# Side-chain changes in a nanobody against a DUF1080 domain-containing protein

The target is a DUF1080 domain-containing protein.

Target sequence: MFRVLVVAASVLAASNALAQFGHPLKGSWSGDWGPNTNQRTRVLLQMQWDGKAITGAINPGPNARPLTKASVDPETWQVHLEARDIVIDGKLENLGSAHRVLSGTWTEPGRKGDFRLTRN

Starting nanobody, numbered sequentially along the chain: QVQLVESGGALVQPGGSLRLSCAASGFTVSTYTMKWYRQAPGKEREWVAGILAYSDSTSYEDSVKGRFTISRDDARNTVYLQMNSLKPEDTAVYYCAKIEFGTPFGVTTYWGQGTQVTVSS

Co-folded model of the target and the binder:
């Protein structure tokens, strides 16, 4: 499809385009997390952008932890997420890559660790 | 309906201090990444400091680290920039900004009107 054809598709309402393209956190993120280098658990983070907020969950399914807060700074690429009692602070990297990276720390009552996720 | 009103800019001597305020209406400052930018005469607007939505995580441009502090008062819906050890090169119009994602091509920035800071003897 030509670049011109993509521009023609933008005849859609701005709000619809906003929901599809607007947020650097949107997508499916997979990787691992844990309290140290020897204790790693696989993790999936699914995030959607509805034009006003990022929503989603850690490990979608019956034991999902729904996100309650999500933010990113487009100059520093710092990220803050919350899901129930878990607080996640990280940074986006490889932003020009097909597989953007999100990595940092997580904290919950009595436990903490690090994580590294790649956008699929 | 989104408004950002900066205040507190003044003429100050080198080494002095100022506190800028950004009063916001039409949205809640704690739920958006908020930033200060500045623009010196003849130069492009540049980022100065930011405070991340939902958190107290802050960040600074290298030339102001240790001298400037961004903060947020959720009860007053206001963002501040405390500027210490001011230098002549800090002379600029300072702008508060609300950062909003959502266009196919990036970030929409909502600007205030600006407040003039002049550092000279």
């Amino acid at each position: 499809m030509f670049r011109v054809l993509v521009v023609a598709a933008s005849v859609l309402a701005a709000s619809n385009a906003l929901a599809q393209f607007g947020h650097p956190l949107k997508g499916s993120w997979s990787g691992d997390w844990g309290p140290n280098t020897n204790q790693r658990t696989r993790v999936l983070l699914q995030m959607q952008w509805d034009g006003k907020a990022i929503t989603g969950a850690i490990n979608p399914g019956p034991n999902a932890r729904p996100l309650t807060k999500a933010s990113v700074d487009p100059e520093t690429w710092q990220v803050h997420l919350e899901a129930r009692d878990i607080v996640i602070d990280g940074k986006l990297e490889n932003l020009g890559s097909a597989h953007r990276v999100l990595s940092g720390t997580w904290t919950e009552p009595g436990r903490k660790g690090d994580f590294r996720l790649t956008r699929n | 309906q989104v408004q950002l009103v900066e205040s507190g800019g003044a003429l100050v001597q080198p080494g002095g201090s100022l506190r800028l305020s950004c009063a916001a209406s039409g949205f809640t400052v704690s739920t958006y990444t908020m930033k200060w930018y500045r623009q010196a005469p003849g130069k492009e607007r540049e980022w100065v400091a930011g405070i991340l939505a939902y958190s107290d995580s802050t960040s600074y441009e290298d030339s102001v680290k240790g001298r400037f502090t961004i903060s947020r008062d959720d009860a007053r819906n206001t963002v501040y920039l405390q500027m210490n050890s001011l230098k002549p090169e800090d002379t600029a119009v300072y702008y508060c900004a609300k950062i909003e994602f959502g266009t196919p091509f990036g970030v929409t920035t909502y600007w205030g009107q600006g407040t003039q800071v002049t550092v000279s003897s």

All structures, and all gains or losses in binding, are computed rather than measured.

## T33Y and S57M

The sequence containing T33Y and S57M is predicted to bind more loosely than the start, which remains the current lead. In the binder, T33 of CDR1 rests against target D73, and S57 of CDR2 grazes target Q78. The larger replacements may crowd these sites, but the variant cannot be placed reliably on the target.

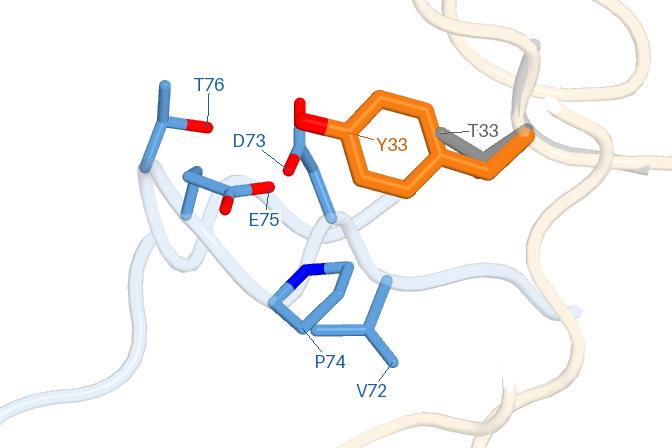
T33Y overlaid on the earlier pose, with the old side chain gray, the new one orange and target residues V72 to T76 blue. Here and below, any dashes link polar atoms that lie close in one sampled model; the discussion ignores those that don't recur across predictions.

## S55N, G102R and P104L

Against the current lead, the combination of S55N, G102R and P104L likely loses on binding. Binder S55 lies against target H80, while in CDR3, G102 brushes target G22 and P104 has no lasting partner. No dependable complex emerges for the variant, and the loss cannot be assigned to one mutation.

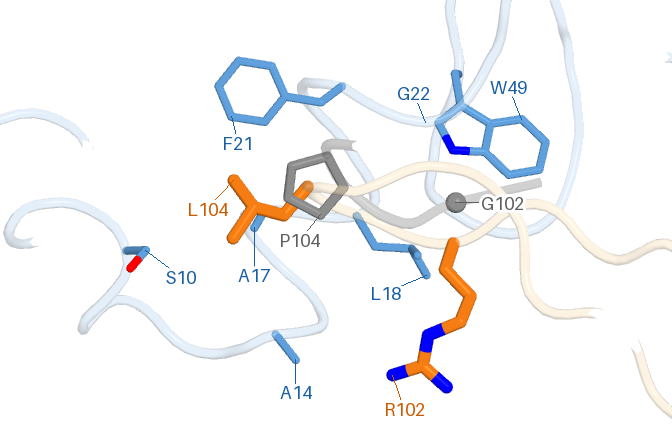
P104L and G102R overlaid on the earlier pose, near target L18, F21, G22 and W49.

## L52H and S57Y

L52H with S57Y weakens predicted binding. Binder L52 nestles against V72, D73 and Q78 on the target's strands, and S57 sits at the edge of Q78. A polar imidazole may replace leucine poorly, or tyrosine may be too bulky, but the new contacts are uncertain.

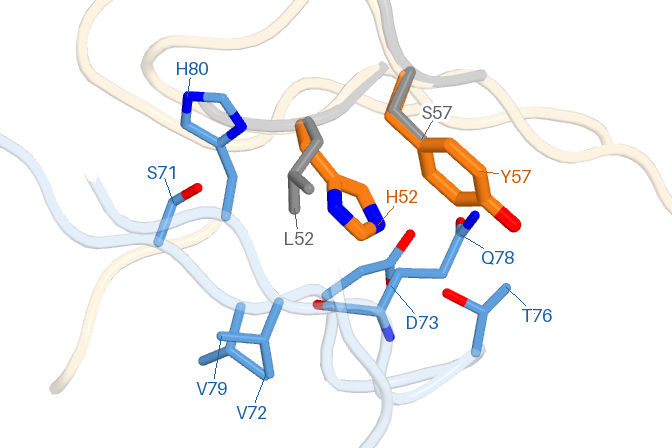
L52H and S57Y overlaid on the earlier pose, near target V72, D73, Q78 and H80.

## L52Y and P104L

The variant carrying L52Y and P104L is expected to hold the target more loosely. Its bound arrangement is unresolved. Since binder P104 makes no stable contact in the lead, disturbed packing around L52 is a plausible cause, although removing proline could also loosen CDR3.

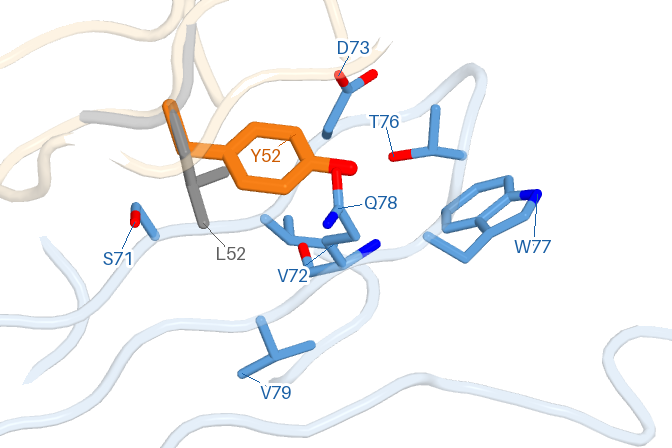
L52Y overlaid on the earlier pose, near target V72, D73 and Q78.

## L52K, Y54W and F101L

Compared with the current lead, L52K, Y54W and F101L together likely lose on binding, and the model settles on no clear orientation. All three alter contacting residues. Besides the L52 site, binder Y54 covers target K69 and A70, and F101 sits among target H23, P24, W49, V72 and P74. Burying a charge at 52 or underfilling that largely nonpolar pocket could each be costly.

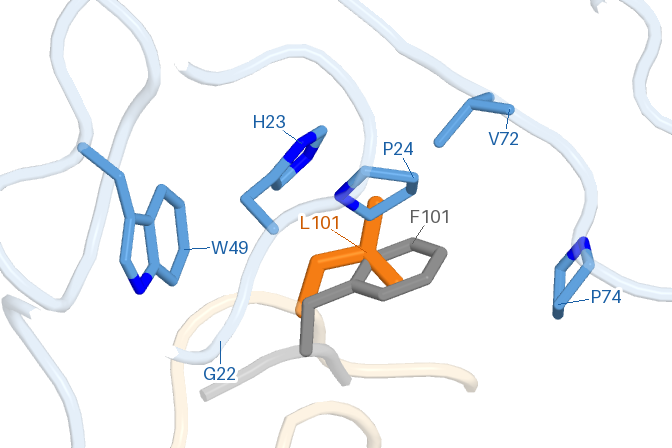
F101L overlaid on the earlier pose, among target H23, P24, W49, V72 and P74.

## L52I

L52I alone weakens binding in the prediction. Isoleucine matches leucine in size and hydrophobicity but branches closer to the backbone. Although its contacts cannot be assigned with confidence, the result suggests that the surface formed by target V72, D73 and Q78 selects for shape.

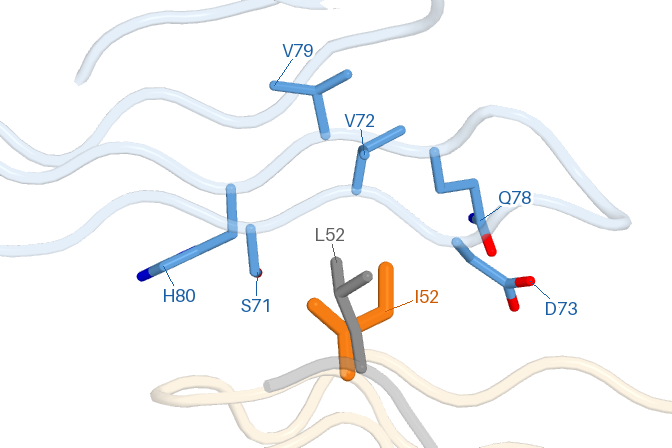
L52I beside target V72, D73, Q78 and V79.

## K35R

The sequence containing K35R is computed to bind more loosely, so the start is still the current lead. Binder K35 forms salt bridges with target D73 and E75. Arginine keeps the charge but yields no trustworthy complex, perhaps because its broad guanidinium group fits poorly where lysine's compact amine reaches both carboxylates.

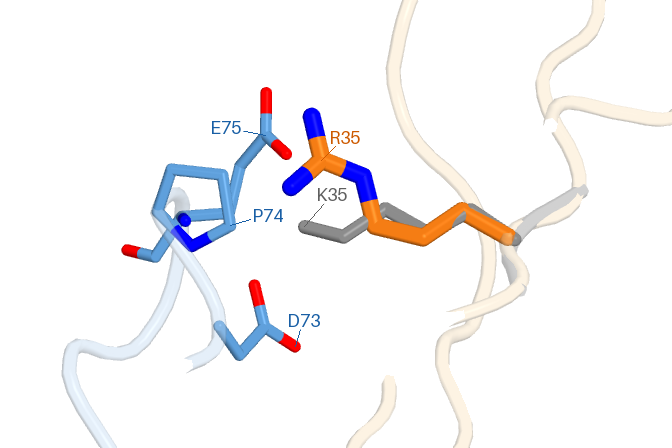
K35R overlaid on the earlier pose, near target D73, P74 and E75.

## F101W, T103Y and T108Y

Against the current lead, the set F101W, T103Y and T108Y likely wins on binding, and it is carried forward. W101 keeps the phenylalanine's partners, reaches target W77 and hydrogen-bonds to the backbone of target V72, as an indole NH can and a phenyl ring cannot. Neither threonine had a steady partner, whereas Y103 meets target W49 and G51, and Y108 meets target V11.

The binder also shifts. Its T33 leaves target D73, while Y54 and P104 gain backbone hydrogen bonds with target H80 and G22, respectively. Fuller packing may explain the gain, but no single mutation can be credited.

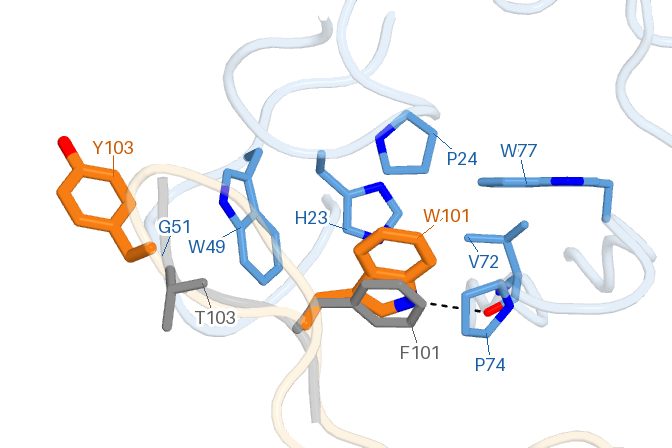
F101W and T103Y, with the old binder overlaid on the new pose, among target W49, G51, V72 and W77.

## S57T

S57T improves predicted binding and joins the current lead. Serine only skims target Q78, and threonine lightly touches both Q78 and D89. Such slight contacts do not explain the gain, though the branched side chain might steady CDR2.

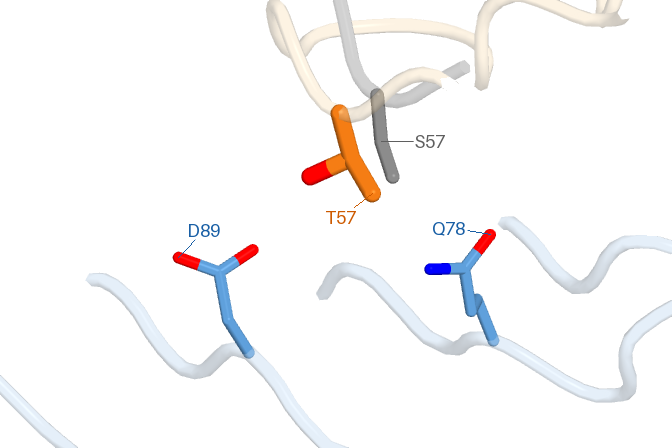
S57T beside target Q78 and D89.

## S55A, T57S and S59L

With S55A, T57S and S59L, the nanobody is predicted to bind far more loosely. A55 still meets target H80, S57 grazes only target D89, and L59 presses on target D73, T76 and Q78, which serine merely brushed. The binder moves, and its L52 loses target S71, V72 and V79. Added bulk at 59 may displace better packing, although the variant also undoes the favorable S57T.

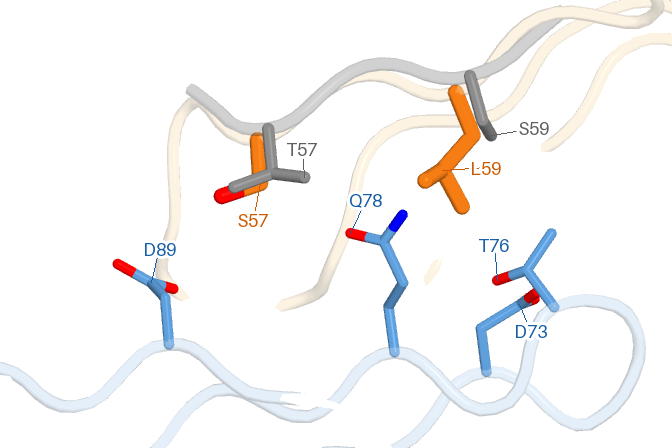
S59L and T57S near target D73, T76, Q78 and D89.

## S55V, P104G and T109K

Set against the current lead, S55V, P104G and T109K likely lose heavily on binding. In the lead, S55 contacts target H80, P104 shares a main-chain hydrogen bond with target G22, and T109 skims target V6 and V7. Glycine may make CDR3 too flexible, or valine may crowd H80, but there is no reliable structure to decide.

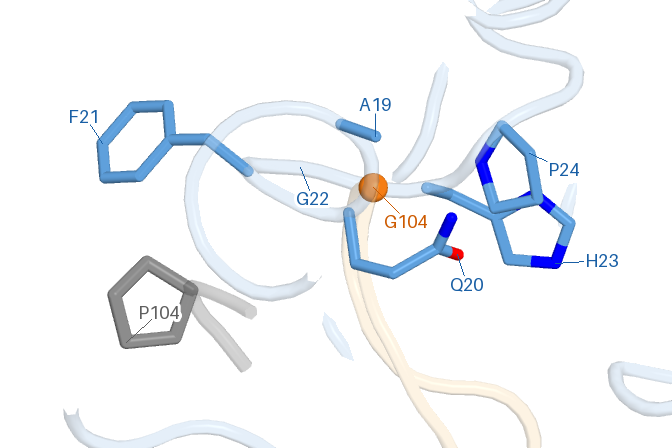
P104G overlaid on the earlier pose, beside target residues A19 to P24.

## Y103R and T109K

Y103R with T109K improves modelled binding, and this variant becomes the current lead. Y103 lay against target W49, D50 and G51; arginine keeps G51 and hydrogen-bonds to the D50 backbone. K109 replaces threonine's marginal contacts with a salt bridge to target E75.

As the binder resettles, its F105 gains target A19, G22 and H23. Binder W47, L52 and P104 lose their links to target E75, S71 and G22, respectively. Positive charge plausibly suits these acidic surroundings, and T109K by itself now seems an unlikely cause of the preceding loss.

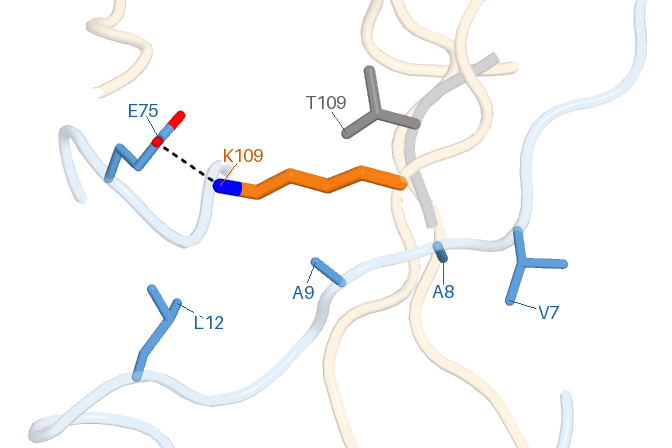
T109K near target V7, A8, A9, L12 and E75.

## L52N and Y110V

The sequence containing L52N and Y110V is expected to bind much more loosely, and its placement is uncertain. In the current lead, L52 spans target V72, D73, Q78, V79 and H80, whereas Y110 has no persistent contact. A polar amide at 52 is the likelier cause, though an indirect effect of Y110V remains possible.

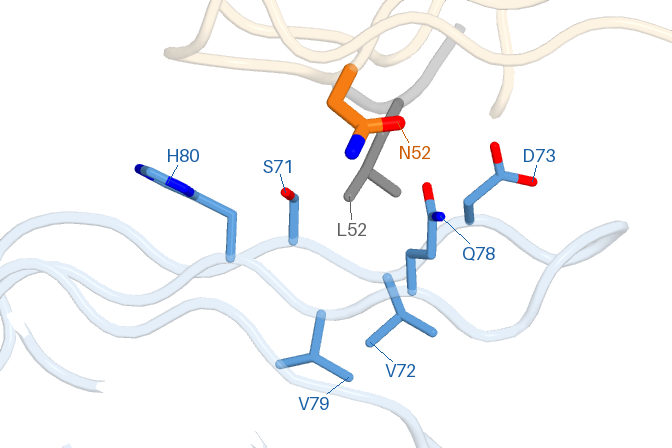
L52N beside target V72, D73, Q78, V79 and H80.

## L52S and T57Q

Relative to the current lead, L52S with T57Q likely loses on binding by a wide margin. S52 retains none of leucine's packing, and Q57, like threonine, only grazes target Q78 and D89. In the shifted complex, binder W47 regains target E75, but A53 and Y54 lose their backbone hydrogen bonds to target S71 and H80, and F105 leaves target H23. This suggests that leucine helps hold CDR2 against the strands.

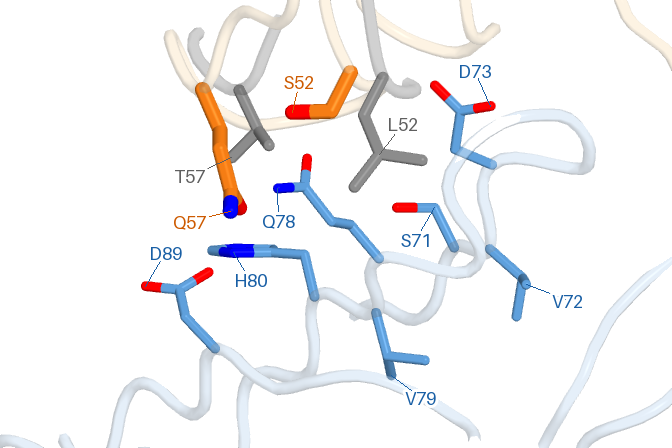
L52S and T57Q near target S71, V72, Q78, H80 and D89.

## Y108F

Y108F is predicted to weaken binding, so tyrosine stays. Either ring makes only glancing contact with target S10. The hydroxyl appears to matter, but the contacts do not show why.

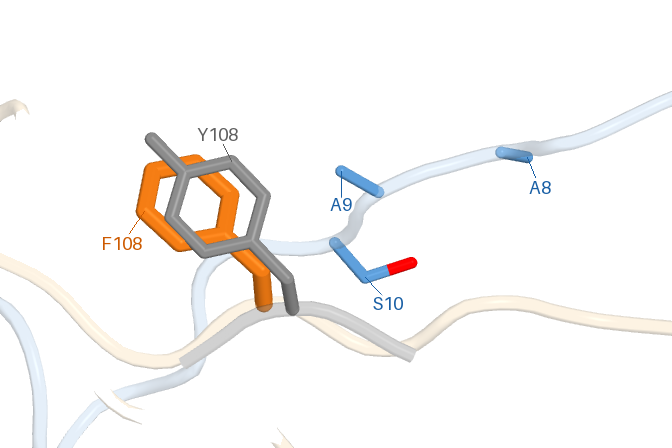
Y108F beside target A8, A9 and S10.

## R103H

The variant bearing R103H binds more loosely in the model and is set aside. Histidine still lies against target G51 but lacks the hydrogen bond to the D50 backbone. Binder F105 loses target A19, G22 and H23, while W47 and L52 recover target E75 and S71. Arginine's reach may help position this stretch of CDR3.

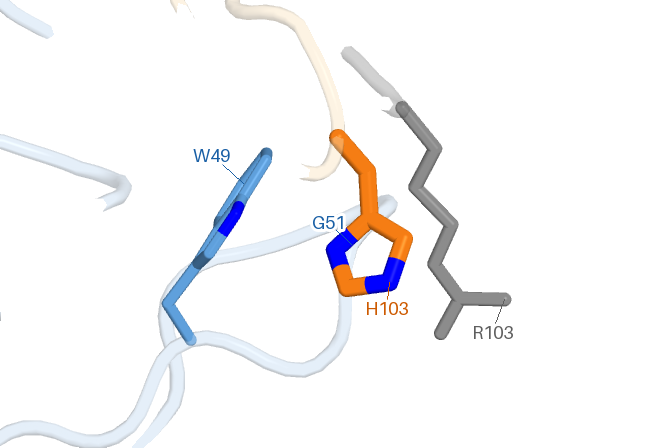
R103H, with the old binder overlaid on the new pose, near target W49 and G51.

## The resulting design

The best design carries S57T, F101W, T103R, T108Y and T109K relative to the start. It is predicted to bind far better, with a confidently modelled interface.

Final sequence: QVQLVESGGALVQPGGSLRLSCAASGFTVSTYTMKWYRQAPGKEREWVAGILAYSDTTSYEDSVKGRFTISRDDARNTVYLQMNSLKPEDTAVYYCAKIEWGRPFGVYKYWGQGTQVTVSS

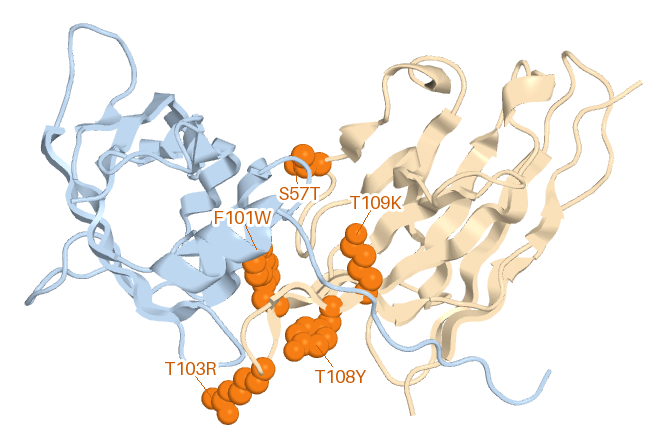
The whole final complex, with the target pale blue, the binder pale orange and side chains that differ from the start as orange spheres.

## What this target wants from a binder

The predictions favor positive charge facing target D73 and E75. Binder K35 bridges both, and K109 and a hydrogen bond from framework Y37 also engage E75.

On the target's strands, they favor leucine at binder position 52, beside the backbone hydrogen bonds of A53 and Y54, with threonine preferred to serine at 57.

In CDR3, the favored combination places W101 in the pocket around target P24, W49, V72 and P74, with F105 packing nearby and I99 and V107 against P74. Arginine is preferred to histidine at 103, and tyrosine to phenylalanine at 108.

The predictions argue against replacing L52, since every variant that does so fares worse. Changes at 55, 59 and 104 also warrant caution, though they appear only alongside other mutations. Even conservative swaps such as L52I and K35R lower predicted binding, which suggests that this surface needs the shape of a side chain to match as well as its chemistry.